A phenylalanine on a short helix sits at the center of this binding site, with acidic side chains beside it and a loop close by. The target is a NusG-like N-terminal domain-containing protein from Bacteroidaceae, and the binder is a 64-residue minibinder. Every structure and outcome here came from computational prediction, with no laboratory measurement behind it.

Target sequence: MSETQKYWFAARTLSKQEFAVQKRIEKLNLEGKMDVECYLPTCTIVTQLKYRRKRSVVPVARGLIFIHATKQSACDIPNIYGVQVFYMKDLSTHSMLVVPDKQMQDFMFVMDLNPEGVSFDNEPLTIGKKVTVVKGEFSGIEGEIATVANKTYVVIRITGVLVASIKVPKSYLKIIED

Starting binder: QSNYALKIIDKFPGPDGFNKLFKSYEQKALFIRRFNKAVQANPELSDEEIDALYFEVLAKVLSQ

Folding the sequences together gives this model.
Amino acid sequence: MSETQKYWFAARTLSKQEFAVQKRIEKLNLEGKMDVECYLPTCTIVTQLKYRRKRSVVPVARGLIFIHATKQSACDIPNIYGVQVFYMKDLSTHSMLVVPDKQMQDFMFVMDLNPEGVSFDNEPLTIGKKVTVVKGEFSGIEGEIATVANKTYVVIRITGVLVASIKVPKSYLKIIED
Amino acid sequence: QSNYALKIIDKFPGPDGFNKLFKSYEQKALFIRRFNKAVQANPELSDEEIDALYFEVLAKVLSQ
């Protein structure tokens, strides 16, 4: 792992501390103490009240945040600055879990473009071949094709962390042979 | 509310035309991220002001 290369690390926070951790990291950046990106995936929920609807932004998964940093900067967050983040480990390598840049970029992209269209299931019923989207607003993402009830989905899998699915017409997909 | 990027892509110039504006997927993704952040930083903009912001951010991203 290069000392100057930034990686996406998957990290846990204490439940209900996701936004507080994000704000602490952002403050460290503003104070010039760090140059770190964090990504907290959220969705909007609508709660029906008697006289109005309330919109709330909540994390899509409890205690999940992503840190884009050098390994040293990522370690400094809890060890120097006391921000309570706990880095997930890759069980196969026994080191900090690194999300490949393509999967992370595609995940953030679909969340930026249409967060309401993203489904967070642990596993789809079938795991298909690798595909790329070549047409439409999601053009450029990669994933696994899945078919559920005659509907076609592209599955972005961040192994050990989450599975994100979006509906894409089958005609927009090109199979990637590995 | 939450899907400004998707709505403006449908308005200008449609998904296929939008894809052709960029040199790469990475440039398109960068634009979407910056546009969303700019809209979120300016929550009181009108639809016309959001349209203008789209073109402003697009020009900056295309110039790199």

At the start, the binder's third helix lay across that phenylalanine, Phe109, while its first two helices reached the target loop around Glu137.

## Step 1: A29W

Binder Ala29, in the third helix, rested against target Phe109. With tryptophan there, the design ranked lower than the start. The new ring touched target Gln105, Met108 and Phe109 and hydrogen-bonded to Asp112, but binder Tyr25 lost its contact with Gln105. So large a side chain may have crowded its neighbor.

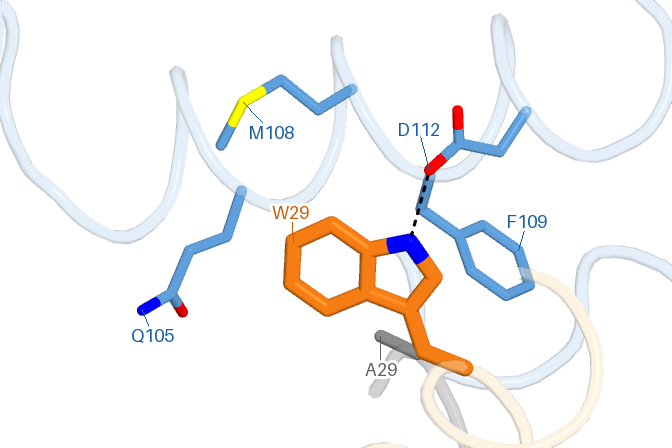
A29W, with the old side chain in gray, the new one in orange, and target Gln105, Met108, Phe109 and Asp112 in blue. Dashes in these pictures mark polar contacts in a single prediction; a bond that most other predictions lack is treated as absent in the text.

## Step 2: R33S

One helical turn along, binder Arg33 formed a salt bridge with target Glu37 and leaned on Met108. Predicted affinity fell sharply when it became serine. The variant could not be placed reliably on the target, perhaps because serine has neither arginine's reach nor its charge.

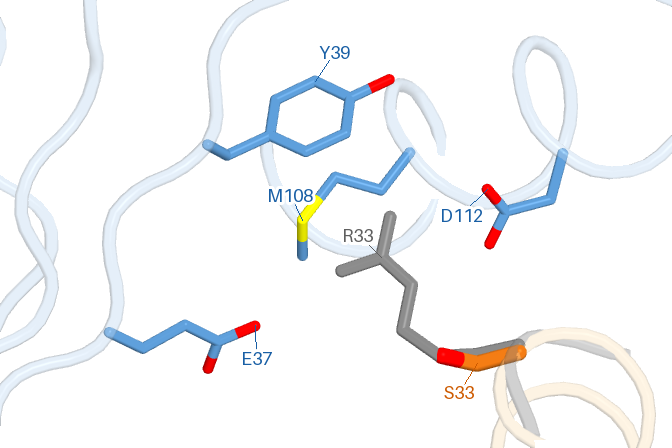
R33S laid onto the earlier design's pose, near target Glu37, Tyr39, Met108 and Asp112.

## Step 3: Y25N

Binder Tyr25, also in the third helix, lay against target Gln105, Asp106, Phe109, Gly140 and Ile141, with a hydrogen bond to Asp106. The asparagine variant ranked far worse, and no convincing bound arrangement emerged. Asparagine can form hydrogen bonds, but it probably could not replace a broad ring spanning the target's helix and strand.

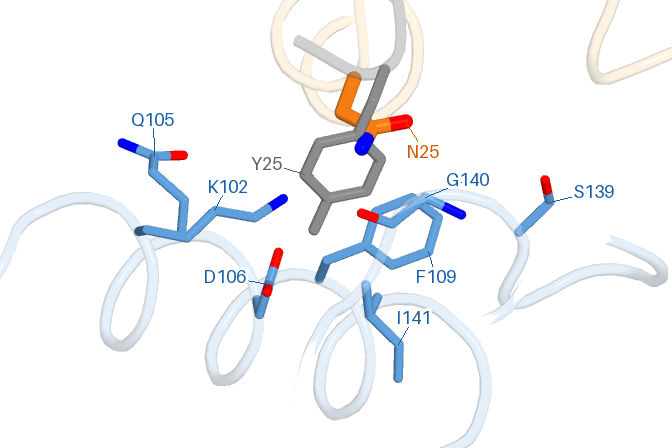
Y25N among target residues including Gln105, Asp106, Phe109 and Ile141.

## Step 4: N3V

Asn3, in the binder's opening loop, hydrogen-bonded to target Asn114. Swapping it for valine left the ranking about level, and the mutation was not kept. Valine only grazed target Leu113 and Glu116, which suggests the original hydrogen bond contributed little.

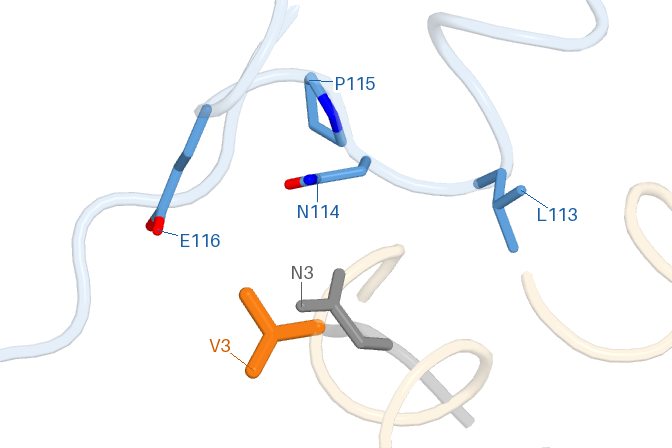
N3V beside target Leu113, Asn114, Pro115 and Glu116.

## Step 5: L6N

In the binder's first helix, Leu6 nestled against target Leu113, Asn114 and Glu137. Predicted affinity fell with asparagine in its place. The new amide hydrogen-bonded to Glu137, but leucine's packing was gone, and an added polar bond apparently did not make up for it.

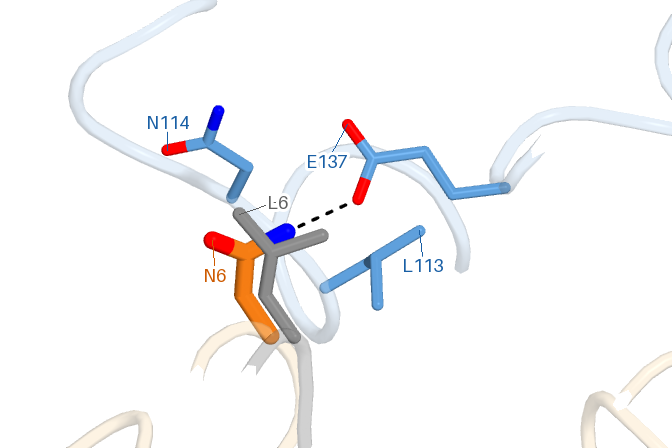
L6N with target Leu113, Asn114 and Glu137.

## Step 6: R33N

This step replaced binder Arg33, still paired with target Glu37 and touching Met108, with asparagine. The result ranked far below the starting design. As with serine, its position on the target was uncertain, so a short, neutral, polar side chain again seemed a poor substitute.

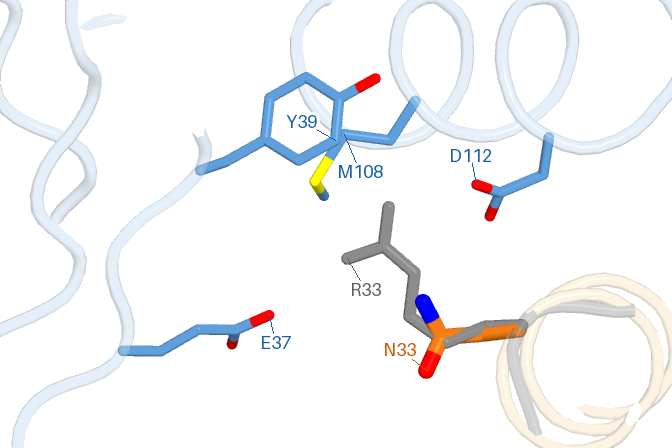
R33N laid onto the earlier design's pose, with target Glu37, Tyr39, Met108 and Asp112.

## Step 7: I32A

Binder Ile32 pressed from the third helix onto target Phe109, Asp112 and Leu113. When it was trimmed to alanine, predicted affinity rose, making this the best design so far.

Ala32 touched only Phe109, but other contacts shifted. Binder Asn19 and Lys28 gained hydrogen bonds to target Ser139, and the backbone of binder Arg33 gained one to Asp112, while binder Asn36 lost its bond to the Asp112 backbone. Removing bulk may have let the binder settle into a better fit.

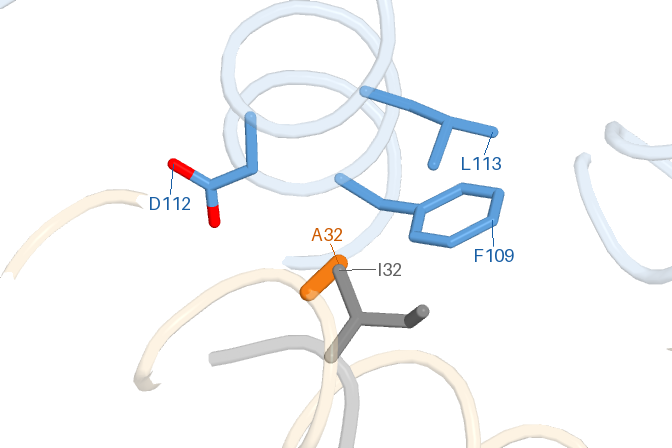
I32A facing target Phe109, Asp112 and Leu113.

## Step 8: A29V

With I32A in place, binder Ala29, which touched target Phe109, became valine. The design ranked higher, and the mutation was carried forward. Val29 reached target Gln105 as well as Phe109, while binder Phe18 gained contact with target Glu137 and binder Tyr25 with Ser139. There seems to be room for a little more than alanine but not for tryptophan, although tryptophan was tried with Ile32 still present.

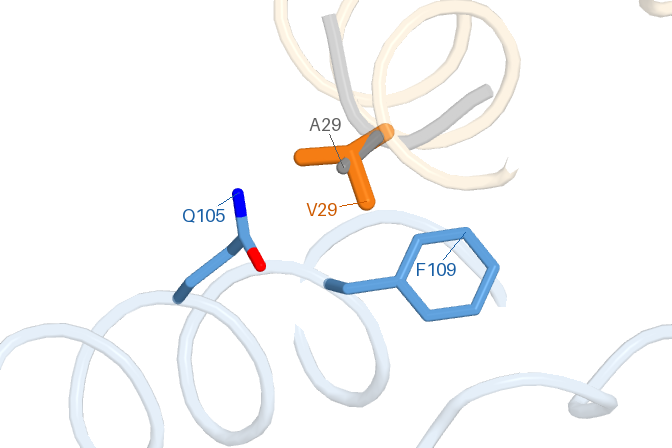
A29V against target Gln105 and Phe109.

## Step 9: R33K

By now binder Arg33 lay against target Asp112, forming a salt bridge and a backbone hydrogen bond with it. Changing it to lysine sent predicted affinity down steeply. Lys33 paired with target Glu37 instead, and binder Pro15 came away from target Gly136 and Glu137. Positive charge alone appears insufficient: arginine's length and its flat, hydrogen-bonding tip could explain why it beat serine, asparagine and lysine alike.

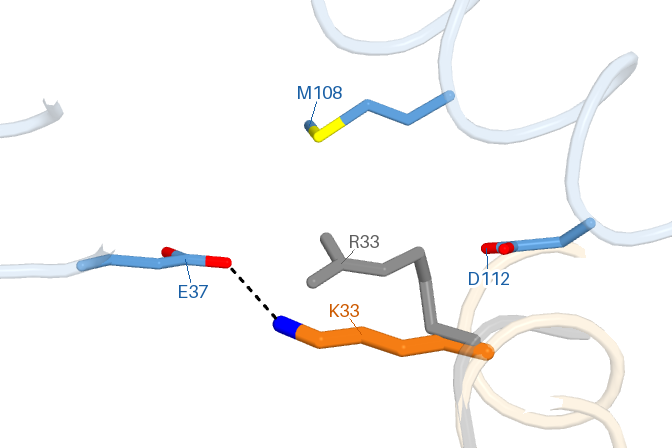
R33K near target Glu37, Met108 and Asp112.

## Step 10: I50Q

Ile50, in the binder's fourth helix, had no consistent contact with the target. The glutamine variant ranked much lower. Gln50 made no lasting contact either, and binder Phe18 lost touch with target Glu137, which hardly explains so large a drop. A polar side chain may have disturbed the binder's own hydrophobic packing.

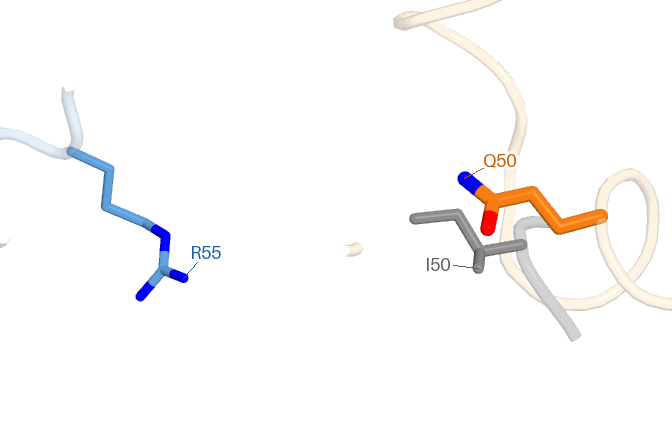
I50Q, with target Arg55.

## Step 11: N36S

Farther along the third helix, binder Asn36 touched and hydrogen-bonded to target Asp112. Serine ranked better there and joined A29V+I32A in the best design so far. It kept both kinds of contact with Asp112, while binder Phe18 left target Glu137. The contacts give no clear reason for the gain, though a shorter side chain might make the same bond with less crowding.

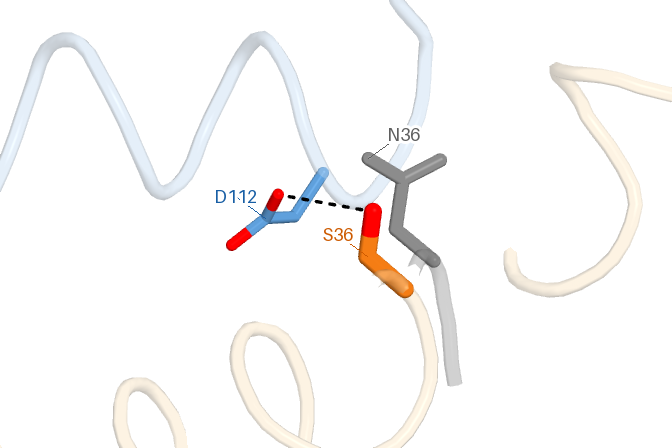
N36S next to target Asp112.

## Step 12: K28L

Lys28, in the binder's third helix, lay along target Phe109 and hydrogen-bonded to the Ser139 side chain and the backbones of Glu137 and Ser139. Leucine brought a large fall in predicted affinity, and the complex had no dependable geometry. Leucine offers nonpolar surface but no side-chain hydrogen bonds, so the lost link to the target loop is the likely cause.

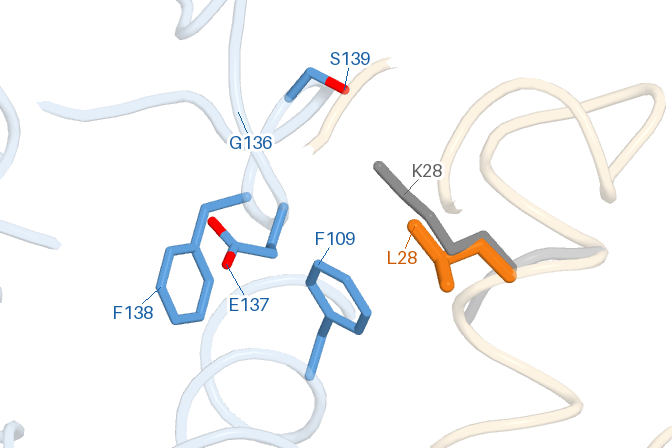
K28L laid onto the earlier design's pose, with target Phe109 and the loop from Gly136 to Ser139.

## Step 13: N3K

Binder Asn3, now simply resting on target Asn114, was changed to lysine. This ranked far worse than the best design so far. Lys3 found no stable partner, and binder Asp10 moved away from target Glu137. Separating like charges should help, so the contacts leave the result unexplained. Since valine was tolerated in an earlier design, lysine's charge or length may be responsible.

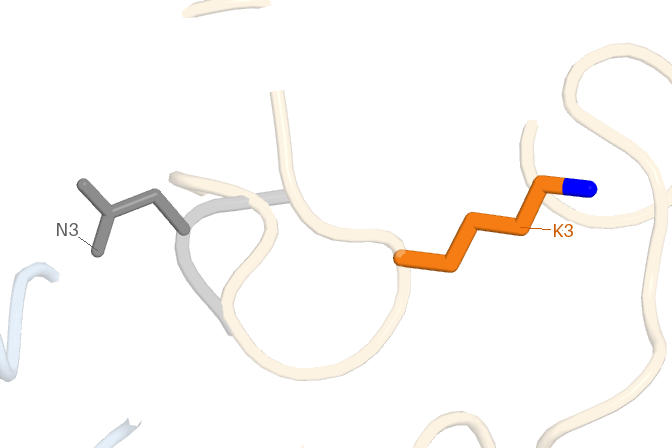
N3K, with the old binder laid onto the new pose and no target residue near enough to draw.

## Step 14: Y25R

Binder Tyr25 still hydrogen-bonded to target Asp106 and covered Gln105, Phe109, Ser139, Gly140 and Ile141. With arginine there, predicted affinity dropped a long way.

Arg25 formed a salt bridge with Asp106 and touched Gly140, but sat near the positive charge of target Lys102. Binder Val29 lost target Gln105, while binder Leu6, Ala32 and Leu45 gained contacts with target Phe138, Leu113 and Arg55, respectively. Taken with Y25N, this suggests that the aromatic ring's packing is hard to replace with polar interactions.

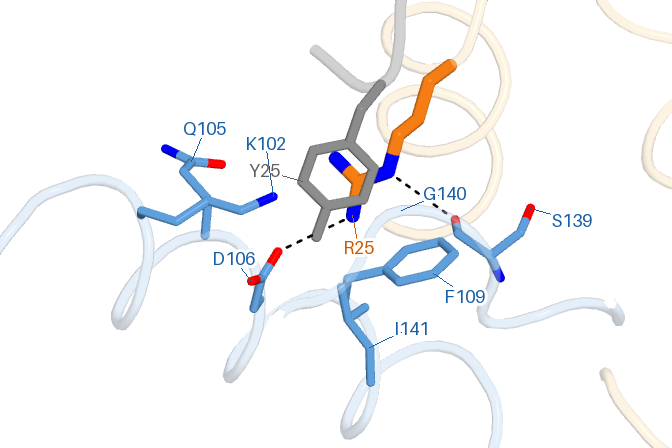
Y25R among target residues including Lys102, Asp106, Phe109 and Gly140.

## Step 15: Q1L

Gln1, at the binder's tip, only brushed target Glu116. Leucine made little difference to the ranking and was not retained. Leu1 hydrogen-bonded to target Thr44 through its own backbone, so the side chain at this presumably flexible end may matter little.

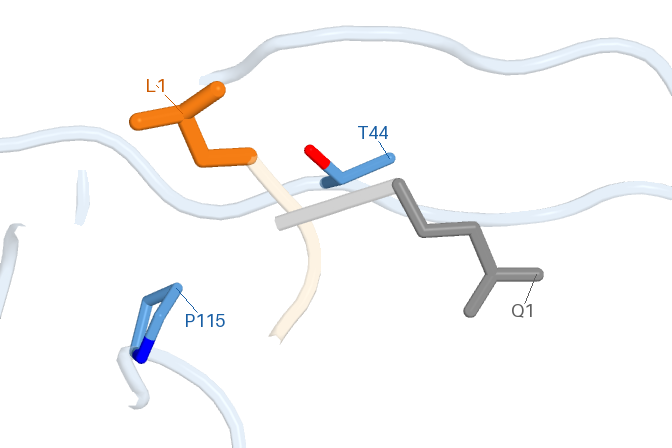
Q1L, with the old binder laid onto the new pose, near target Thr44 and Pro115.

## Step 16: N19S

From the second helix, binder Asn19 hydrogen-bonded to target Ser139 and the backbone of Gly136. Predicted affinity held roughly steady with serine, so asparagine stayed. Ser19 made the same bonds, which probably explains the tie. Binder Asp16 also gained contacts with target Lys135 and Gly136, and binder Phe18 with Leu113, without evident benefit.

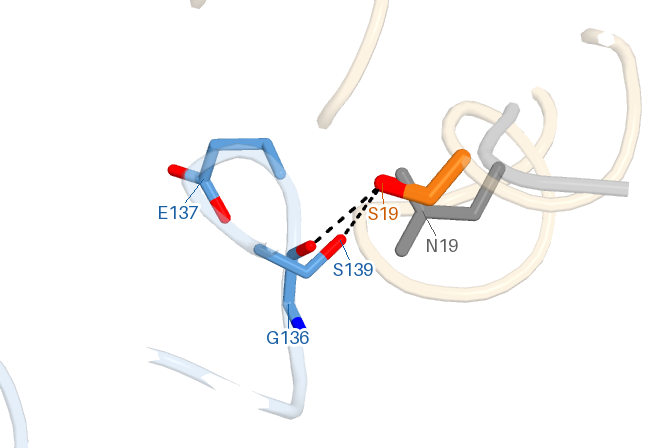
N19S beside target Gly136, Glu137 and Ser139.

## The final design

The best design overall carried A29V+I32A+N36S. It ranked far higher than the start, and its interface was predicted with confidence.

Final binder: QSNYALKIIDKFPGPDGFNKLFKSYEQKVLFARRFSKAVQANPELSDEEIDALYFEVLAKVLSQ

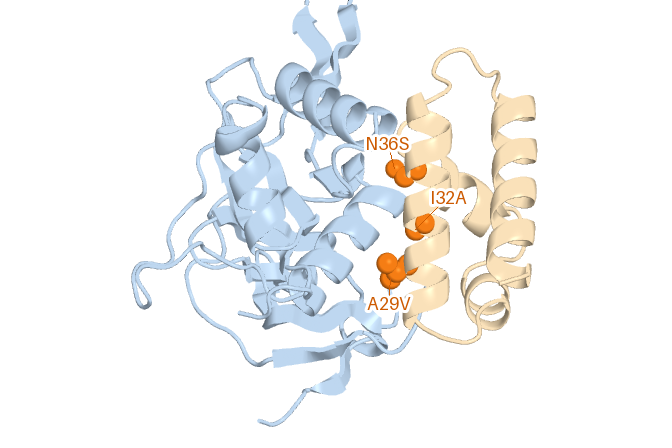
The final complex, with the target in pale blue, the binder in pale orange, and the side chains changed by A29V+I32A+N36S as orange spheres.

## What this target wants

The predictions favor a binder helix lying across target Phe109, anchored by Tyr25, Lys28 and Arg33. The tyrosine supplies a broad ring and a hydrogen bond to target Asp106, the lysine ties into the loop at Glu137 and Ser139, and the arginine pairs with Asp112 while touching Tyr39. Every replacement tried at these anchors ranked far worse, even lysine for arginine.

Around them, the predictions prefer compact binder side chains: valine at 29 and alanine at 32 against target Phe109, and serine at 36 bonding to Asp112. On the binder's flanking helices, position 6 did better with leucine than with asparagine, and position 19 accepted either asparagine or serine as a hydrogen-bonding partner for the target loop. The changes to avoid, by these rankings, are bulky side chains at binder positions 29 and 32, lysine at 3, and glutamine at 50, where isoleucine may support the binder's own fold.